Client: The target is a Ruaniaceae protein, polyketide cyclase / dehydrase and lipid transport.

Target sequence: MTSTTASRVFSARASTTFAHLTTLPRHEVLIPFTRITARPAPAQVGDTIVAVTGGLLRDVMLVTEARPPDDDPCAHARCSPSGVITFRKVGPVLLGTARIRVTPLGRNTCRVDWTEEVHLVGPLRLLGPVIAPALHVMTARALRVLDGTIRPSPGS

Starting nanobody, numbered sequentially along the chain: QVQLVESGGGLVQAGDSLRVSCAGSGFFSGSIISGWFRQAPGKEREFVASIIWTGETFYADSVRGRFTISRDNAESMMYLQMNSLKPEDTAVYYCAAIDVGFGPTPPGHTYGYWGQGTQVTVSS

This is the structural model for those sequences.
Amino acid sequence: MTSTTASRVFSARASTTFAHLTTLPRHEVLIPFTRITARPAPAQVGDTIVAVTGGLLRDVMLVTEARPPDDDPCAHARCSPSGVITFRKVGPVLLGTARIRVTPLGRNTCRVDWTEEVHLVGPLRLLGPVIAPALHVMTARALRVLDGTIRPSPGS
Amino acid sequence: QVQLVESGGGLVQAGDSLRVSCAGSGFFSGSIISGWFRQAPGKEREFVASIIWTGETFYADSVRGRFTISRDNAESMMYLQMNSLKPEDTAVYYCAAIDVGFGPTPPGHTYGYWGQGTQVTVSS
């Protein structure tokens, strides 16, 4: 099992950022060479998502948790304003869990933490050390692209 | 051609148990995610439970602790044991499946194969 987390601070409401991240067909814009079949609406527990990268690498996921965030940071220890969506990766190539957590830092600012905890099926497990950096780069790039989508470039 | 056929629905009283079954014509012997959904009159279809090819199970919060999903790959059967039934569990129960291998990519609803449903009615 290898794990990687990509994080990014967004100048956007936590609820808006979470809605973009949980509307899974939009991930085709975030992840190059990838086609995604999923509900064209915010994901719900029990949804299946099929991602195919490069026409060959099929990654099937089951949504096991989906809870939207609050937009305001919690001032009390018992409050949990973070939103979370969790995907169980069920193969055929990757097994494990992906989790995206969106934590408000202010009403119009949030942090996204995208964690991938994966291992390869069977003898491909030996490629685990190569896969972790690749997943980190992919998720970090996806967050960078999302940030550009939410905040258009200056100079227009 | 894969066909999913549900059975075992019926009328029971609150607090009773009931088991519904899904026959999959050999379908459950592969790399398959399968599960149960339900739809009450006038409501959207909702997730109940799923089981993946590794044997791991997942449940909606409304049924966790009361319902148990299981699968017999050798007999190509999937089951939903429903204990401590409540009137709000009244619905048509559907089995559903998706092939995690190189099978067809499903359109909407996130599962590619669906049964026709079996009615479960829980009276108070």
């Amino acid at each position: 099992m290898t794990s990687t987390t990509a994080s990014r601070v967004f100048s956007a409401r936590a609820s808006t950022t979470f809605a973009h991240l949980t509307t899974l067909p939009r991930h085709e814009v975030l992840i190059p060479f990838t086609r995604i079949t999923a509900r064209p609406a915010p994901a719900q527990v029990g949804d299946t998502i099929v991602a195919v990268t490069g026409g060959l690498l099929r990654d099937v996921m089951l949504v096991t948790e989906a809870r939207p965030p609050d937009d305001d940071p919690c001032a009390h220890a018992r409050c949990s304003p973070s939103g979370v969506i969790t995907f169980r990766k069920v193969g055929p190539v990757l097994l494990g869990t992906a989790r995206i957590r969106v934590t408000p830092l202010g009403r119009n600012t949030c942090r996204v933490d995208w964690t991938e905890e994966v291992h390869l099926v069977g003898p491909l497990r030996l490629l685990g050390p190569v896969i972790a950096p690749a997943l980190h780069v992919m998720t970090a790039r996806a967050l960078r692209v999302l940030d550009g989508t939410i905040r258009p470039s200056p100079g227009s | 051609q894969v066909q999913l056929v549900e059975s075992g629905g019926g009328l029971v009283q609150a607090g009773d148990s009931l088991r519904v079954s899904c026959a999959g014509s050999g379908f459950f012997s592969g790399s398959i995610i399968s599960g149960w959904f339900r739809q009450a009159p006038g409501k959207e279809r909702e997730f109940v439970a799923s089981i993946i090819w590794t044997g791991e199970t997942f449940y909606a919060d409304s049924v966790r602790g009361r319902f148990t999903i299981s699968r017999d790959n050798a007999e190509s059967m999937m089951y939903l044991q429903m204990n401590s039934l409540k009137p709000e569990d009244t619905a048509v129960y559907y089995c559903a499946a998706i092939d995690v291998g190189f099978g067809p990519t499903p359109p909407g609803h996130t599962y590619g194969y669906w049964g026709q449903g079996t009615q479960v009615t829980v009276s108070s």

Consultant: All structures and binding outcomes here are predictions, with no measurements behind them.

Client: The first step is E56R, I98P and D99N. The binder's Glu56 forms a salt bridge with target Arg88, Ile98 rests on target Thr48, and Asp99's backbone hydrogen-bonds to target Arg58. True or false: this variant would outperform the start.

Consultant: False, it is predicted to underperform. The pose shifts, and although Pro98 still meets Thr48, Asn99 has no lasting contact. Arg56 puts a positive charge beside Arg88, which probably repels it. The starting design stays.

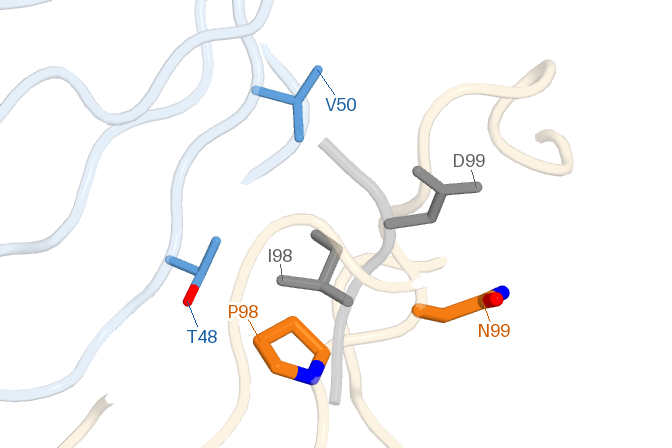
I98P and D99N near target Thr48 and Val50, with old side chains gray, new ones orange and target residues blue. Here and below, any dashes link polar atoms that lie close in one sampled model; only those that persist from model to model count as bonds in the text.

Client: E56Q, D99I and P106G alter the same salt bridge and hydrogen bond, plus a proline grazing target Thr37 and Val50. Should I worry about binding?

Consultant: Yes, it is predicted to worsen. No reliable pose emerges to explain why, though neutral glutamine cannot form the salt bridge.

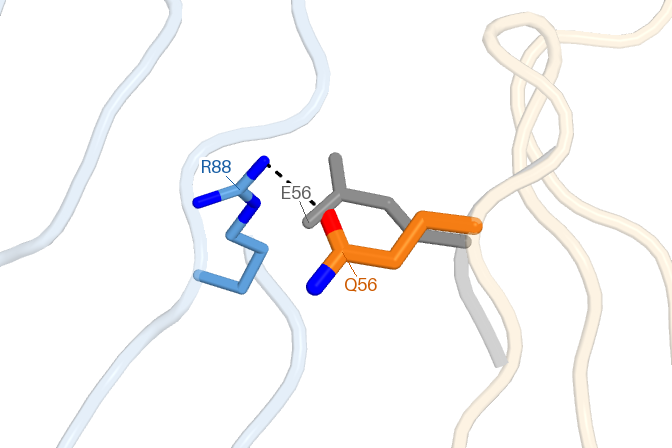
E56Q beside target Arg88.

Client: In CDR3, Gly103 brushes target Arg58 and Thr105 lies against target Thr37. What would you expect from G103A and T105N?

Consultant: Probably no change in predicted binding, so neither is kept. Both new residues touch the target only lightly, while binder Phe102 settles against Arg58. Small gains and losses may cancel.

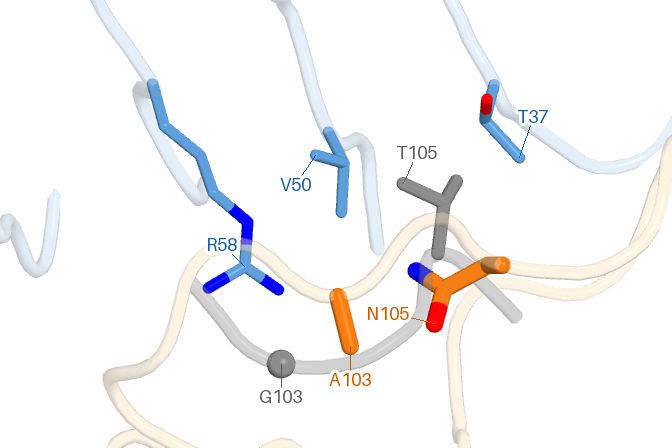
T105N and G103A with target Thr37, Val50 and Arg58.

Client: Binder Phe58 covers target Leu62, Thr64 and Arg88, Ile98 meets target Thr48, and His109 has no stable partner. True or false: F58Y, I98L and H109R would improve binding.

Consultant: True, by prediction, and this becomes the best design so far. Tyr58 and Leu98 retain the old contacts, Arg109 grazes target Thr37, and binder Ile33 gains target Leu62. Similar side chains may fit these strands more snugly, but no single replacement can take the credit.

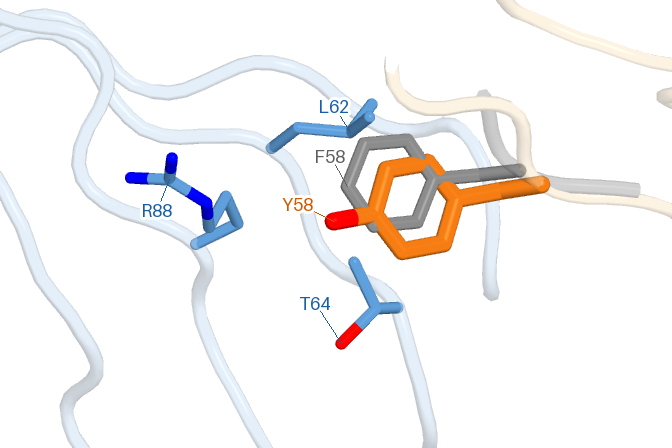
F58Y against target Leu62, Thr64 and Arg88.

Client: Could E56Q, L98S and R109K wreck binding? The old residues respectively pair with the target's Arg88, rest on its Thr48 and skim its Thr37.

Consultant: Yes, predicted binding is far worse. Without a trustworthy pose, I can only suspect that losing both the charge pair and leucine's nonpolar bulk is costly.

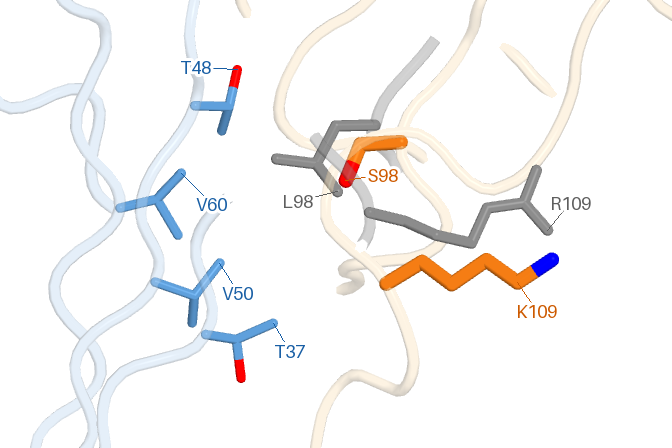
L98S and R109K with target Thr37, Thr48, Val50 and Val60.

Client: What should I33M and W53F do? Binder Ile33 sits against target Thr48, Leu62 and Val90, while Trp53 hydrogen-bonds to the backbone of target Val90 and leans on target Leu95.

Consultant: They are expected to weaken binding greatly. The pose is too uncertain to read. Phenylalanine lacks tryptophan's ring NH for that hydrogen bond, but the flexible methionine could also contribute.

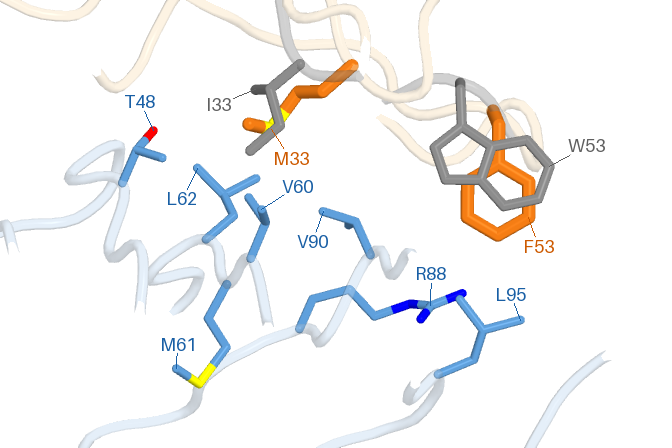
I33M and W53F among target residues including Thr48, Leu62, Val90 and Leu95.

Client: Binder Gly103 brushes target Arg58, and Thr110 contacts target Asp47 and Thr48, bonding to the latter through its own backbone. True or false: G103N with T110I would beat the best design so far.

Consultant: False, they are predicted to tie, so neither replacement is kept. Asn103 finds no steady partner. Ile110 now lies against target Thr37 and Ala38 and keeps the backbone bond, which may explain the tolerance.

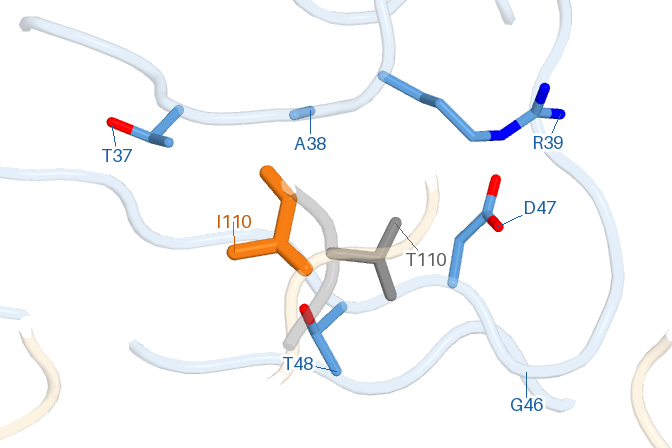
T110I with target Thr37, Ala38, Asp47 and Thr48.

Client: G103T and T110G replace those same residues, beside target Arg58, Asp47 and Thr48. Should I be worried?

Consultant: No, predicted binding improves, and both carry forward. Thr103 grazes target Thr37, and Gly110 keeps the backbone bond. Binder Phe37 gains target Gly46, and binder Arg109 hydrogen-bonds to target Gln44, despite nearing the target's positive Arg39. Dropping the side chain at 110 may let the loop settle closer, though Thr103 could matter too.

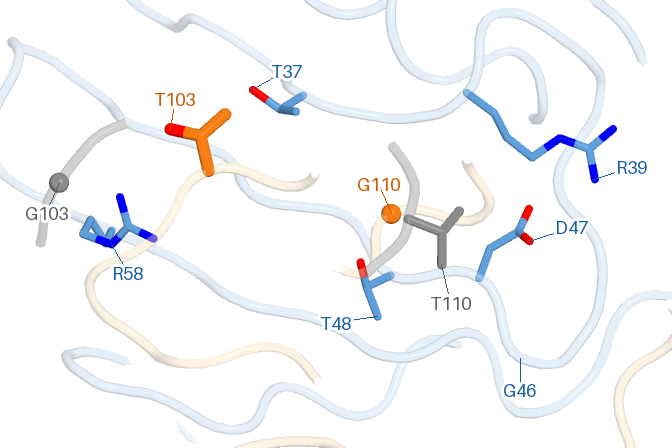
T110G and G103T with target Thr37, Arg39, Asp47, Thr48 and Arg58.

Client: Tell me what you expect from I52D and W53Y. In CDR2, Ile52 contacts target Arg88 and Val90, and Trp53 holds target Val90 and Leu95.

Consultant: Much weaker predicted binding. Asp52 and Tyr53 only skim the target, and the hydrogen bond to Val90 disappears. A charge probably suits this largely nonpolar patch poorly, and tyrosine seems unable to copy tryptophan's geometry.

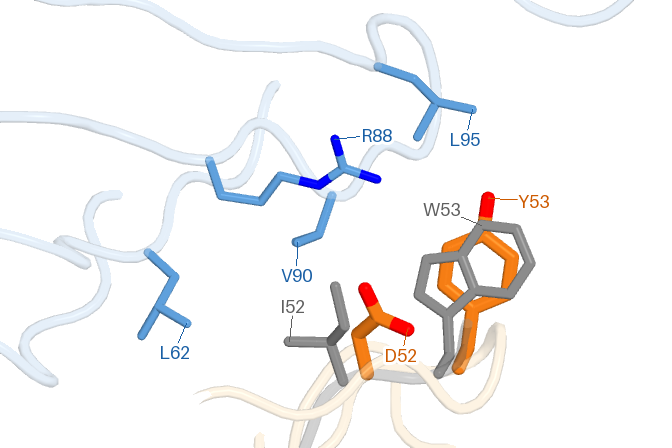
W53Y and I52D with target Leu62, Arg88, Val90 and Leu95.

Client: Binder Trp53 has those same partners, while Tyr111 lies on target Gly46 and Thr48 and hydrogen-bonds to the Gly46 backbone. True or false: W53A with Y111S would bind better.

Consultant: False, it is computed to bind far worse. Neither small residue keeps a steady contact, and binder Arg109 loses target Gln44. Both large rings may be anchors, though this step cannot separate them.

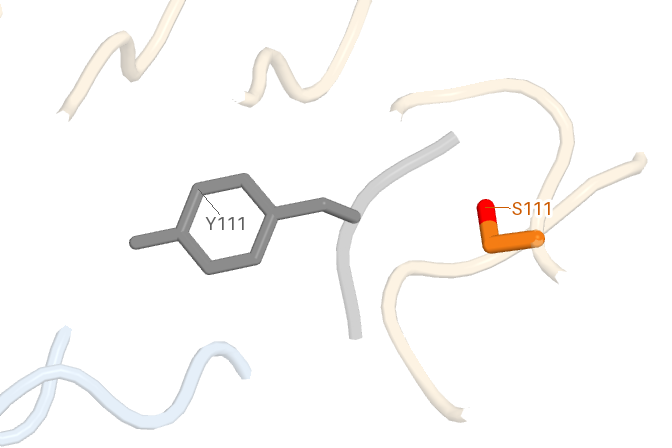
Y111S, with the old binder laid onto the new pose and no target residue close enough to draw.

Client: I'm worried about P104A and Y111E. Binder Pro104 rests on target Thr37, and Tyr111 on target Gly46 and Thr48. Should I be?

Consultant: Yes, predicted binding falls sharply. Both new residues lose steady contact, and binder Leu98 leaves Thr48. Glutamate probably cannot replace the flat surface that tyrosine lays over that strand.

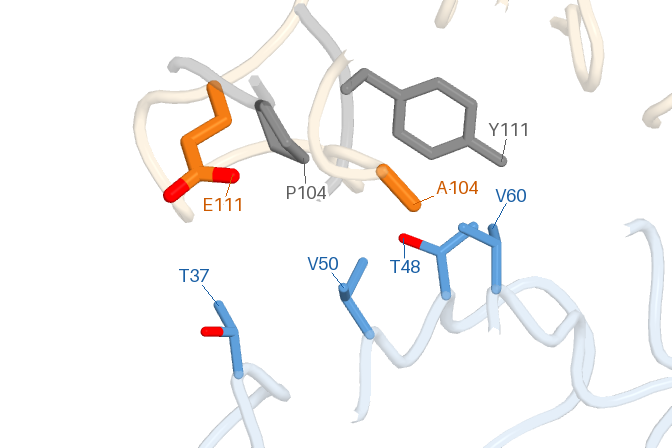
Y111E and P104A with target Thr37, Thr48, Val50 and Val60, the old binder laid onto the new pose.

Client: What would I33F, W53Q and Y111F do? The isoleucine meets target Thr48, Leu62 and Val90, and the tryptophan and tyrosine bond to the target backbone at Val90 and Gly46.

Consultant: Weaken binding greatly, in the predictions. The pose shifts: Phe33 keeps Leu62 and Val90, Gln53 disengages, and Phe111 touches Gly46 and Leu62 without a hydrogen bond. Losing both bonds is a plausible cause, and extra bulk at 33 may add to it.

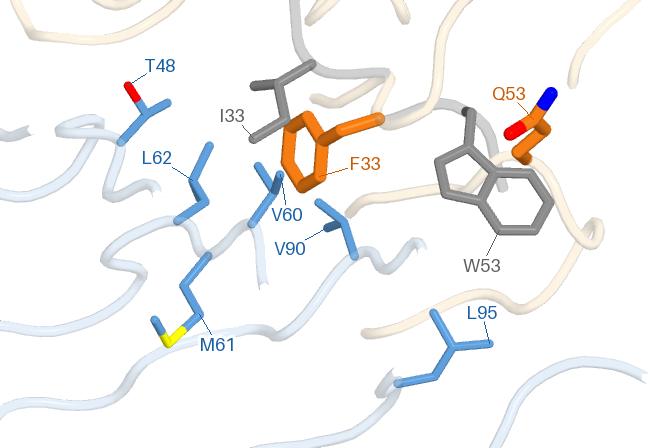
I33F and W53Q with target Thr48, Leu62, Val90 and Leu95.

Client: Binder Glu56 pairs with target Arg88. Binder Arg109 now forms a salt bridge with target Asp47, lies against target Arg39, and hydrogen-bonds to the target's Gln44 and its Val45 and Thr48 backbones. True or false: E56I with R109D would outperform the best design so far.

Consultant: False, modelled binding is far worse. Ile56 has no stable partner, and Asp109 retains only Arg39. The loss of both salt bridges and the surrounding hydrogen bonds probably explains it.

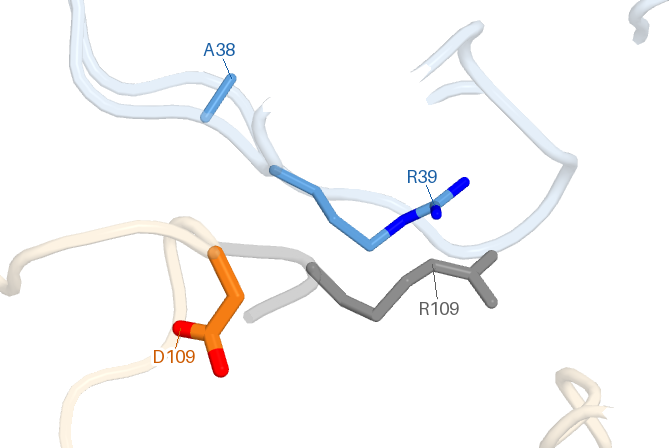
R109D near target Ala38 and Arg39, the old binder laid onto the new pose.

Client: Binder Ile32 contacts target Val90, and Phe102 just reaches target Arg58. Are I32L and F102L cause for concern?

Consultant: No, they seem to leave predicted binding alone, and are not kept. Leu32 holds Val90 and adds target Val60, while Leu102's backbone hydrogen-bonds to Arg58. Both positions apparently tolerate another nonpolar side chain.

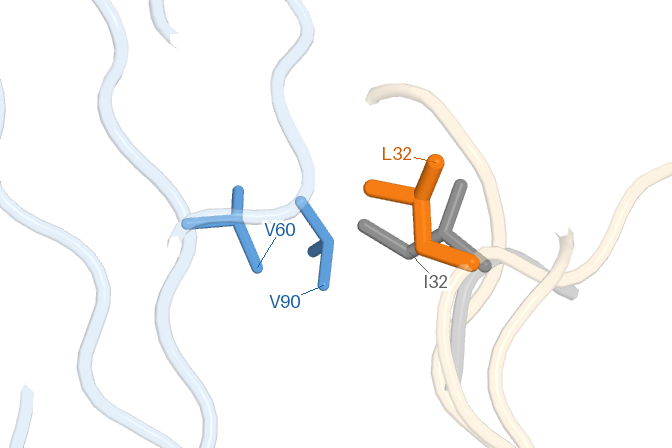
I32L beside target Val60 and Val90.

Client: What effect, if any, would P104S and P107G have? Binder Pro104 sits on target Thr37, and Pro107 makes no lasting contact.

Consultant: They are predicted to strengthen binding, giving a new best design so far. Ser104 keeps Thr37 and Gly107 remains free, but binder Phe102 now presses against target Arg58 and Val60. Removing the rigid prolines may let CDR3 seat that ring better.

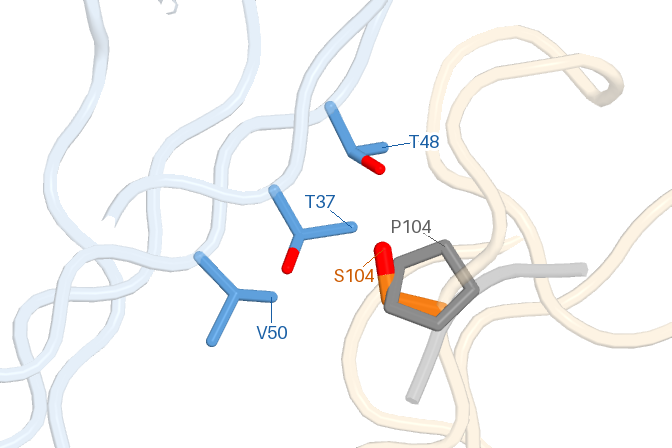
P104S with target Thr37, Thr48 and Val50.

Client: Binder Phe102 covers target Arg58, Val60 and Pro92, and Arg109 has its network around target Gln44 and Asp47. True or false: F102Y with R109E would bind better.

Consultant: False, it is predicted to bind far worse. Tyr102 keeps the same partners, whereas Glu109 retains only target Arg39. That points to the charge reversal, since glutamate cannot pair with Asp47, although the replacement is not tested alone.

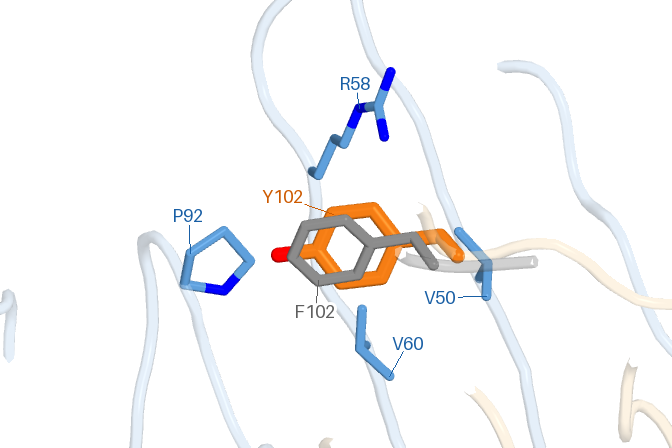
F102Y with target Val50, Arg58, Val60 and Pro92.

Client: Which design is best overall?

Consultant: The one carrying F58Y, I98L, G103T, P104S, P107G, H109R and T110G. It is predicted to bind far better than the start, with a confidently modelled interface.

Final sequence: QVQLVESGGGLVQAGDSLRVSCAGSGFFSGSIISGWFRQAPGKEREFVASIIWTGETYYADSVRGRFTISRDNAESMMYLQMNSLKPEDTAVYYCAALDVGFTSTPGGRGYGYWGQGTQVTVSS

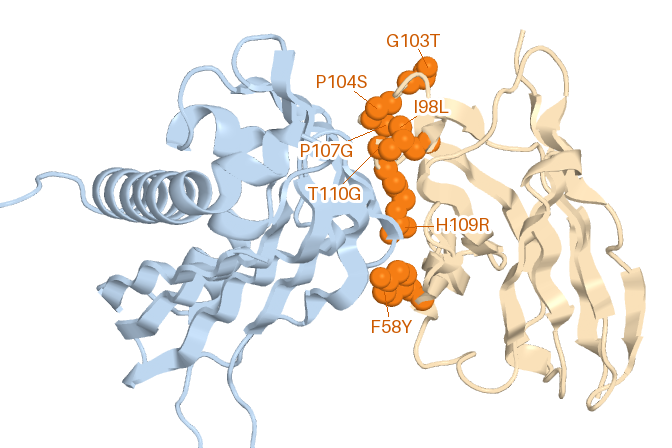
The final complex, with the target pale blue, the binder pale orange and side chains that differ from the start as orange spheres.

Client: So what does this target want from a binder?

Consultant: The predictions favor nonpolar cover for its strands: binder Ile33, Ile52 and Tyr58 around target Leu62, Arg88 and Val90, Leu98 on target Thr48 and Val50, and Phe102 by target Val60. Framework Phe37 and Phe47 cover target Gly46. They also favor rings that can hydrogen-bond to the target backbone, namely Trp53 and Tyr111, and matched charges, with binder Glu56 facing target Arg88 and binder Arg109 facing target Asp47. CDR3 fares best with glycine at 110 and without the prolines at 104 and 107.

They argue against removing or reversing either charge, replacing Trp53 or Tyr111, or putting small polar residues at binder positions 52 and 98. Because every step combines replacements, each single-position preference remains an inference.